# Mutating a minibinder against a blue-light sensor

The target is a "sensors of blue-light using FAD" protein from Acetobacteraceae.

Target sequence: MMPHEGGGGGRGGLFALSYVSRAVEPDSGSLHRVAREIAEHAGARNGSVCLTGALCLGDGCFAQVLEGPGPAVLDTFDRILLDPRHRDVRLLEFVPIASRRFAGRSMAFSGELAPGILAGAAVEHRLMERLGRGSVAHQAQVIATAMEAGLRPIA

Starting binder: MREFTDEEQEVIIEFLLKLMAMRRQGKKINAEEVKKEIEDEYGSKYSPSTIEVIKEIVEILDKRR

Modelled complex:
Amino acid sequence: MMPHEGGGGGRGGLFALSYVSRAVEPDSGSLHRVAREIAEHAGARNGSVCLTGALCLGDGCFAQVLEGPGPAVLDTFDRILLDPRHRDVRLLEFVPIASRRFAGRSMAFSGELAPGILAGAAVEHRLMERLGRGSVAHQAQVIATAMEAGLRPIA
Amino acid sequence: MREFTDEEQEVIIEFLLKLMAMRRQGKKINAEEVKKEIEDEYGSKYSPSTIEVIKEIVEILDKRR
């Protein structure tokens, strides 16, 4: 069954939010396991508030896309900002969207992206401009596209 | 679908983070005052779509309403 609450019934507009952050290395285990746990816990919460999205890691960073009603997206991001499993959260995008990129996925785990993708987006904005790494909006699209490509088809 | 320029996204992000910080500090957001200030300061600098998104952020964060 596909969740339709975010797209039906005259609810407010949908937004997409994406960010990159520096992961805190765990004392034991792997960052990959930590990222998978974060995605699983987010998935459990997201279903109840009409959010969809994906999470990935790479270059010692996490990145995440959240999609849904603006209030739910921002309430969730507020909690993400306080999560001690990462630091230096850099918001890349908050835009209205016509449809969800990750429909049907409360929080997919896209795994580890290719080297360089997340590190480039995690550099301070001013430094990114000086290094010619492209815009914040371009980085958000590159990351979201890589996340989607790493997911298995639902159907 | 209209894309936002790099500068427009930076402005949207800056306003969003400032307003979220104000809300965390317990400060009240007077939506009508803030929207008027946005129009006055930025209404001729940025696209109507950018101004509309910033105003929508204000509505979302105004006491959660």

All structures and binding changes here are computed predictions, not laboratory measurements.

## Round 1

The binder's Met1 goes to Ser, Glu10 to Lys and Ile13 to Arg. On the target, Met1 grazes Ala98, Glu10 hydrogen-bonds to His125 near the like-charged Glu129, and Ile13 rests against Leu91 and Leu92.

With these mutations installed, the design is predicted to be a superior binder, and all three carry forward. Ser1 and Lys10 make no lasting contact, while Arg13 keeps both leucines and reaches the target's Val136. Longer reach and relief of charge repulsion may both help, but their effects cannot be separated.

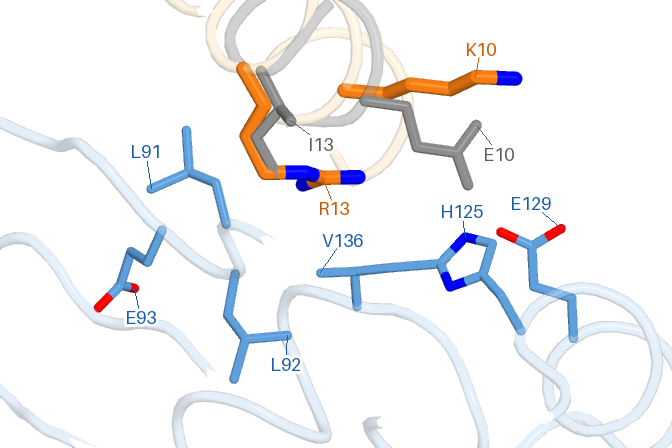
Ile13 to Arg and Glu10 to Lys near the target's Leu91, Leu92, His125, Glu129 and Val136, with old side chains gray, new ones orange and target residues blue. Each close-up shows one of several predicted models, with close polar atoms joined by dashes; the text goes by what most predictions agree on, which may be fewer bonds.

## Round 2

The binder's Leu17 goes to Ile, Arg24 to Phe and Lys55 to Leu. Leu17 lies against the target's Leu91, Arg24 forms a salt bridge with its Asp78, and Lys55 has no stable partner.

Compared with the best design so far, this set is predicted to reduce affinity sharply and is dropped. No reliable binding arrangement emerges. Phenylalanine cannot pair with an acid as arginine does, which is one possible cause.

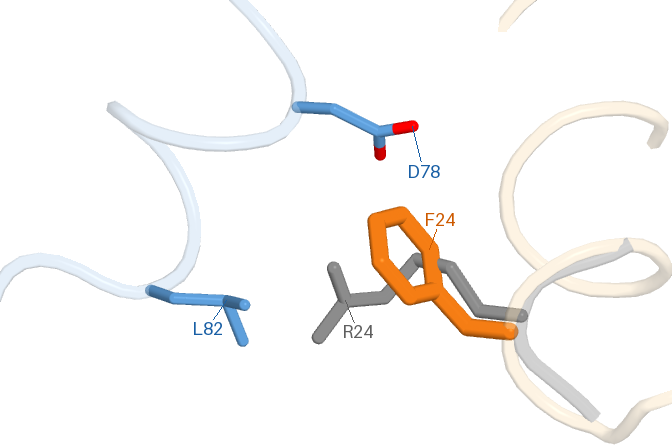
Arg24 to Phe near the target's Asp78 and Leu82, with the variant overlaid on the earlier pose.

## Round 3

The binder's Arg13 goes to Val, Arg24 to Val and Leu61 to Phe. On the target, Arg13 touches Leu91, Leu92 and Val136, Arg24 pairs with Asp78, and Leu61 meets Leu74.

In their presence, predicted binding appears greatly diminished, so none is kept. The binder shifts: Val13 touches the target's Leu91 and Glu93, Val24 has no partner, and Phe61 stays on Leu74. Short valines probably cannot replace the reach and charge of the arginines.

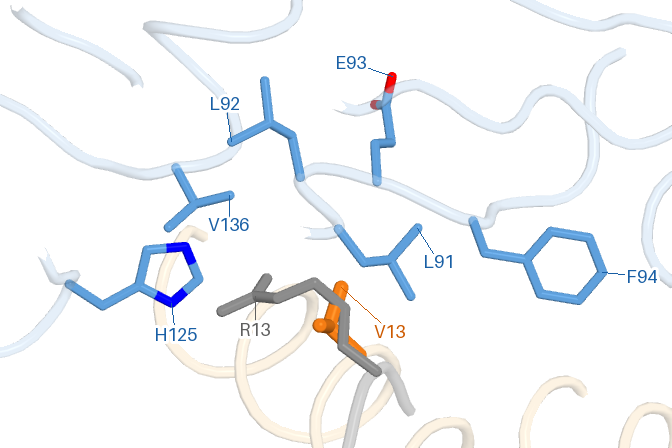
Arg13 to Val among the target's Leu91, Leu92, Glu93, Phe94, His125 and Val136.

## Round 4

The binder's Arg2 goes to Pro and Gln9 to His. Arg2 has no consistent contact, and Gln9 only brushes the target's Glu93, Val95 and Ala137.

This variant is predicted to improve binding and becomes the best design so far. His9 settles against the target's Glu93 and Ala137, while Pro2 grazes its Pro96. The flat histidine ring may fit more snugly than flexible glutamine, and proline may stiffen the binder's opening loop.

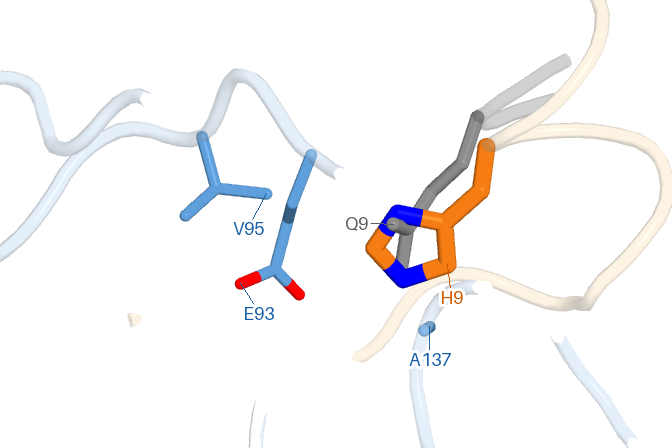
Gln9 to His beside the target's Glu93, Val95 and Ala137.

## Round 5

The binder's Phe4 goes to Lys and Arg13 to Met. Phe4 covers the target's Val95 and Pro96. Arg13 touches the target's Leu91, Leu92 and Val136, and now also forms a salt bridge with Glu129.

With both installed, the design is modelled as a far inferior binder and is discarded. Lys4 finds no partner, and Met13 lies along target residues Leu91 to Phe94 without the salt bridge. The binder moves, bringing its Asp6 near the target's like-charged Glu129. Losing both an aromatic anchor and a charge pair could explain the drop.

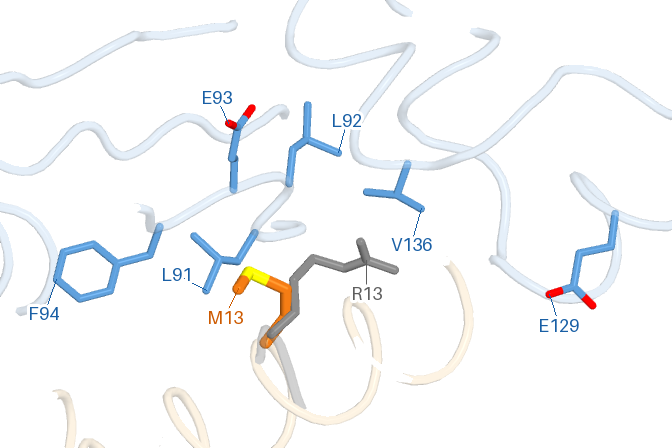
Arg13 to Met near the target's Leu91, Leu92, Phe94, Glu129 and Val136.

## Round 6

The binder's Asp6 goes to Pro and Leu61 to Tyr. Asp6 hydrogen-bonds to the target's Ser135, and Leu61 contacts its Leu74.

The pair is predicted to reduce affinity substantially and is not kept. Pro6 still touches the target's Ser135 but loses the hydrogen bond, and Tyr61 remains on Leu74. The missing bond or the bulkier ring may be responsible.

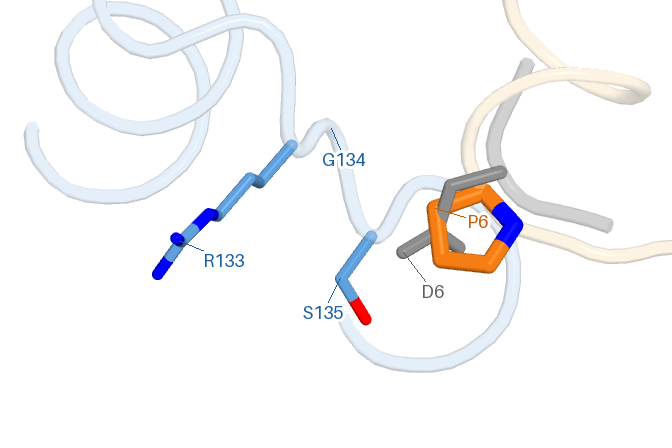
Asp6 to Pro beside the target's Arg133, Gly134 and Ser135.

## Round 7

The binder's Asp6 goes to Ile and Leu16 to Glu. Asp6 bonds to the target's Ser135, while Leu16 nestles against its Leu74 and Phe94.

With these present, modelled binding appears severely diminished, and both are dropped. The binder has no dependable placement. Burying a charge among hydrophobic side chains is usually costly, so Glu16 is a suspect, though Ile6 also gives up hydrogen bonding.

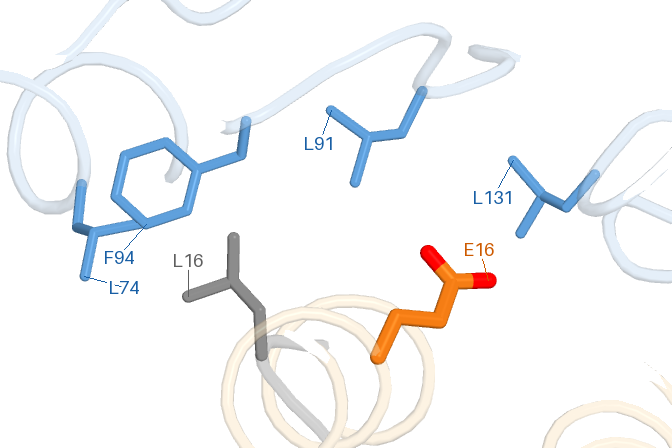
Leu16 to Glu near the target's Leu74, Leu91, Phe94 and Leu131.

## Round 8

The binder's Phe4 goes to Val and Arg23 to His. Phe4 sits on the target's Val95 and Pro96, and Arg23 forms salt bridges with its Asp75 and Asp78.

The variant's predicted effect is to reduce binding greatly, and it is set aside. Neither new residue holds a contact, and the binder's Ile12 leaves the target's Phe94. Valine is probably too small, and histidine too short and weakly charged to bridge the acids.

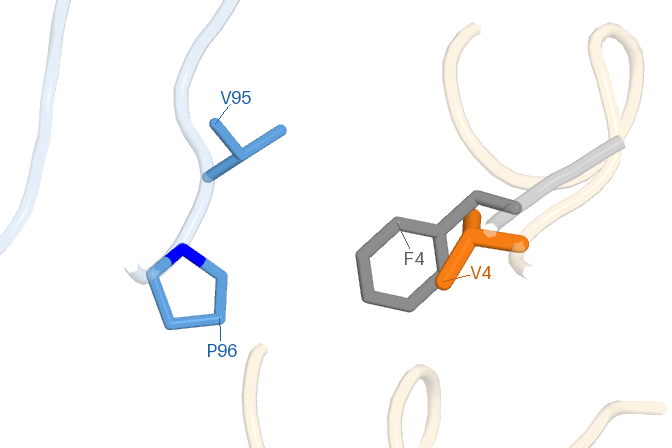
Phe4 to Val beside the target's Val95 and Pro96.

## Round 9

The binder's Met20 goes to Leu and Glu56 to Gln. Met20 rests on the target's Phe77 and Asp78, and Glu56 on its Phe15.

With these installed, the design is predicted to be a roughly equivalent binder, so the best design so far stays. Both residues keep their partners, and the binder's Val53 gains contact with the target's Phe94. Similar size seems enough to preserve the packing.

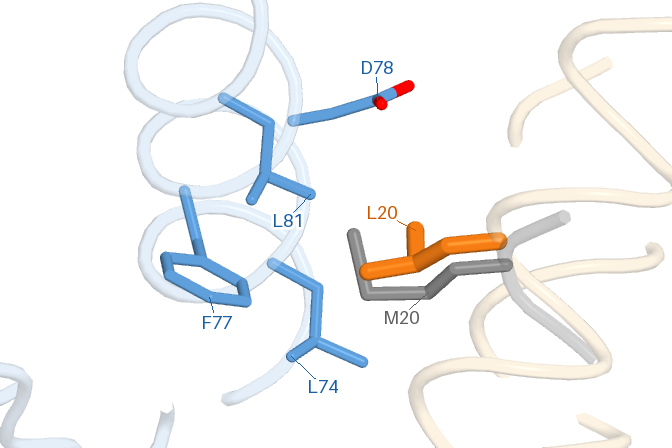
Met20 to Leu among the target's Leu74, Phe77, Asp78 and Leu81.

## Round 10

The binder's Phe4 goes to Met and Met20 to Gln. On the target, Phe4 contacts Val95 and Pro96, and Met20 contacts Phe77 and Asp78.

These mutations are predicted to reduce affinity heavily and are discarded. Gln20 hydrogen-bonds to the target's Asp78 and Leu74 backbone but no longer lies against Phe77. Met4, like lysine and valine before it, makes no stable contact. The new bonds apparently do not repay the lost hydrophobic packing.

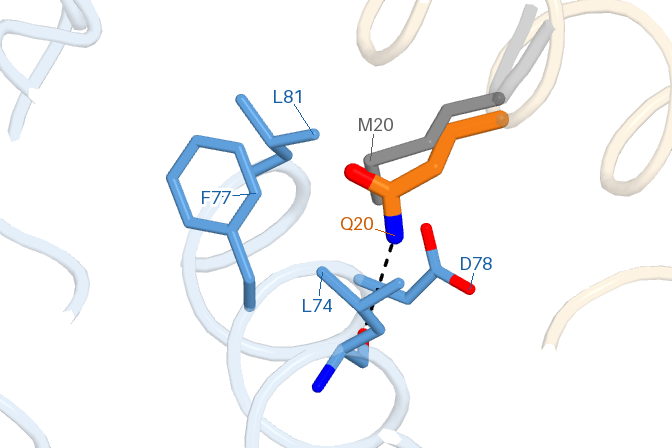
Met20 to Gln among the target's Leu74, Phe77, Asp78 and Leu81.

## Round 11

The binder's Lys18 goes to Glu, Glu56 to Gln and Val58 to Ile. Only Glu56 consistently touches the target, at Phe15.

In their presence, computed binding appears essentially unaffected, and they are not adopted. Gln56 keeps the target's Phe15, while Glu18 and Ile58 remain off the interface. As in round 9, the charge at binder position 56 seems dispensable.

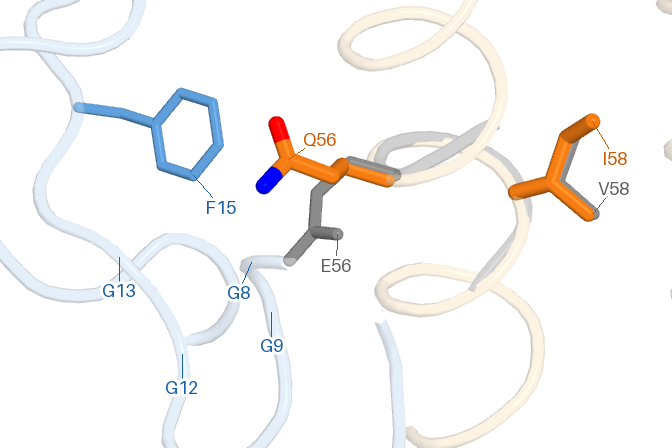
Glu56 to Gln and Val58 to Ile, shown with the target's Gly12, Gly13 and Phe15.

## Round 12

The binder's Arg13 goes to Trp, Met20 to Ile and Glu56 to Leu. On the target, Arg13 spans Leu91, Leu92, Val136 and Glu129, Met20 meets Phe77 and Asp78, and Glu56 meets Phe15.

This variant is predicted to reduce binding drastically and is dropped. No trustworthy complex forms in the prediction. Tryptophan, like valine and methionine, lacks arginine's charge, which may matter, although the other mutations could contribute.

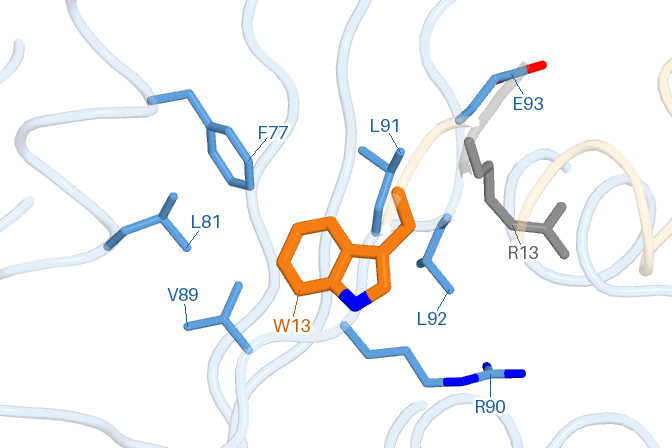
Arg13 to Trp near the target's Phe77, Leu81, Leu91 and Leu92.

## Round 13

The binder's Asp6 goes to Ser, Leu17 to Asn and Leu61 to Ile. They start in contact with the target's Ser135, Leu91 and Leu74, respectively.

With all three installed, the design is expected to be a much inferior binder and is not kept. Ser6 retains the hydrogen bond, but Asn17 and Ile61 only skim their partners, and the binder's Ile12 loses the target's Phe94. Looser hydrophobic packing is a plausible cause.

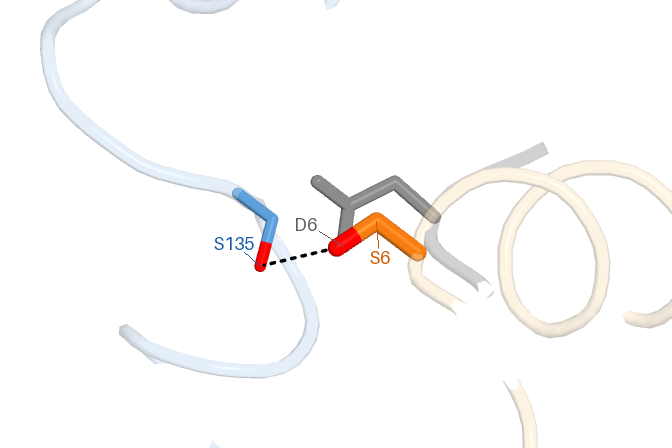
Asp6 to Ser beside the target's Ser135.

## Round 14

The binder's Met20 goes to Leu and Tyr46 to Phe. Met20 touches the target's Phe77 and Asp78, while Tyr46, in a loop, has no regular partner.

The pair is predicted to roughly preserve affinity, leaving the best design so far unchanged. Leu20 keeps both contacts and Phe46 makes none. The binder's Leu16 and Val53 pick up the target's Phe77 and Phe94, respectively, so added contacts need not bring a predicted gain.

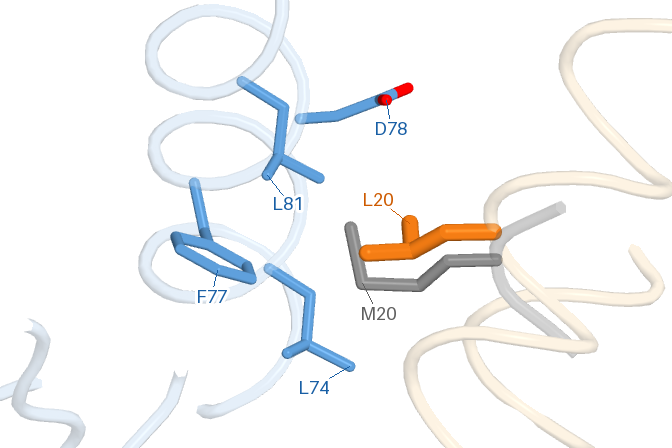
Met20 to Leu near the target's Leu74, Phe77, Asp78 and Leu81.

## Round 15

The binder's Ile12 goes to Asn and Arg24 to Ile. Ile12 leans on the target's Phe94, and Arg24 pairs with its Asp78.

With these present, predicted binding appears strongly diminished, and both are discarded. The binder's position becomes uncertain. Each mutation plausibly mismatches its surroundings, putting a polar group by an aromatic ring and a hydrophobic one by an acid.

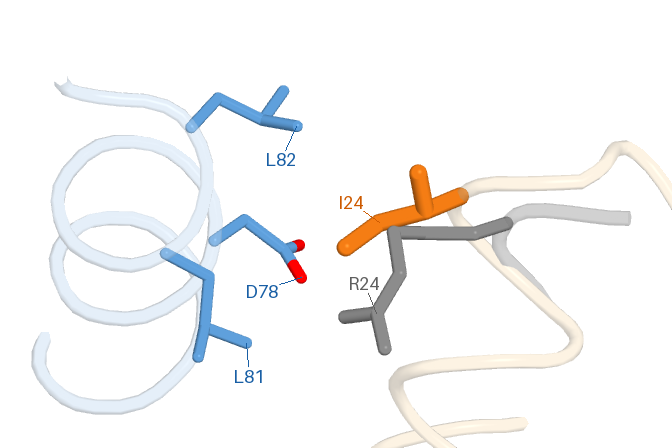
Arg24 to Ile near the target's Asp78, Leu81 and Leu82.

## Round 16

The binder's Leu17 goes to Phe, Arg24 to Tyr and Val53 to Gly. Their original partners on the target are Leu91, Asp78 and Pro96, respectively.

The variant's computed effect is to reduce binding steeply, so it is dropped. There is no convincing pose to inspect. Losing the Arg24 salt bridge may again contribute, as may removing the side chain at position 53, where glycine could also destabilize the helix.

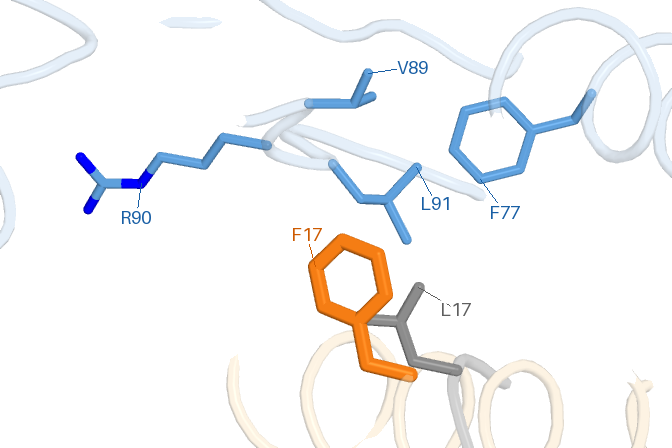
Leu17 to Phe near the target's Phe77, Val89, Arg90 and Leu91.

## Round 17

The binder's Ile57 goes to Met and Ile60 to Lys, both in its third helix. Ile57 touches the target's Phe94, and Ile60 its Gly70, Pro71 and Leu74.

With both installed, the design is predicted to be a far inferior binder and is not kept. Met57 adds the target's Pro96, while Lys60 moves to its Phe15 and Pro96. The binder's Leu17, Val53 and Glu56 lose their partners, though Met20 and Leu61 gain others. Lysine's charge may suit the original nonpolar patch poorly.

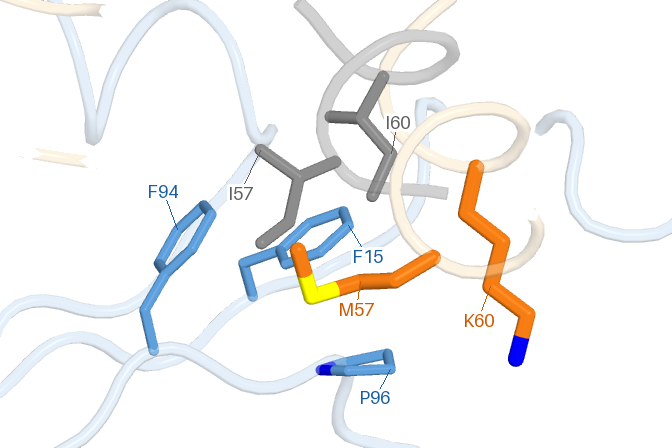
Ile60 to Lys and Ile57 to Met near the target's Phe15, Phe94 and Pro96, with the old binder overlaid on the new pose.

## The resulting design

The best design overall comes from round 4 and is predicted to bind better than the start, with a confidently modelled interface. It carries Met1 to Ser, Arg2 to Pro, Gln9 to His, Glu10 to Lys and Ile13 to Arg.

Final binder: SPEFTDEEHKVIREFLLKLMAMRRQGKKINAEEVKKEIEDEYGSKYSPSTIEVIKEIVEILDKRR

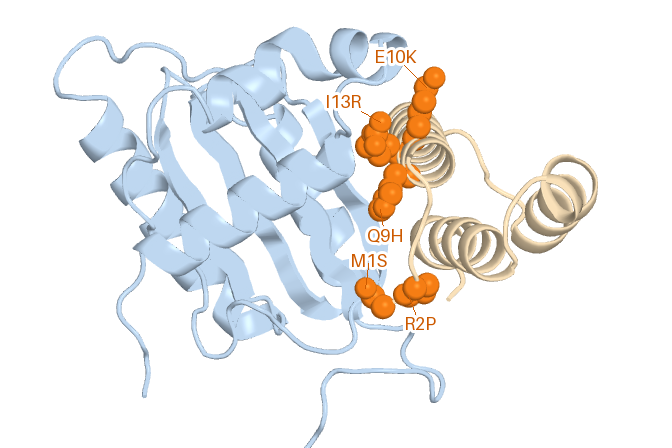
The whole complex, with the target pale blue, the binder pale orange and side chains that differ from the start as orange spheres.

## What this target wants

Because mutations always come in groups, preferences at single positions are inferences.

The predictions favor a hydrophobic center. The binder's Ile12, Leu16, Leu17 and Met20 on the first helix, with Val53, Ile57, Ile60 and Leu61 on the third, cover the target's Leu74, Phe77, Leu91, Phe94 and Pro96. The aromatic Phe4 extends this onto the target's Val95 and Pro96.

Around that center, they favor long, positive side chains facing the target's acids: Arg13 by Glu129, Arg23 by Asp75 and Asp78, and Arg24 by Asp78. The binder's His9 fits against the target's Glu93 and Ala137, and its Asp6 hydrogen-bonds to Ser135. Leucine at binder position 20 and glutamine at 56 appear tolerated.

The predictions argue against replacing Phe4 or those arginines, putting polar or charged residues in the hydrophobic center, and exchanging Leu17 or Leu61 for aromatic or beta-branched side chains.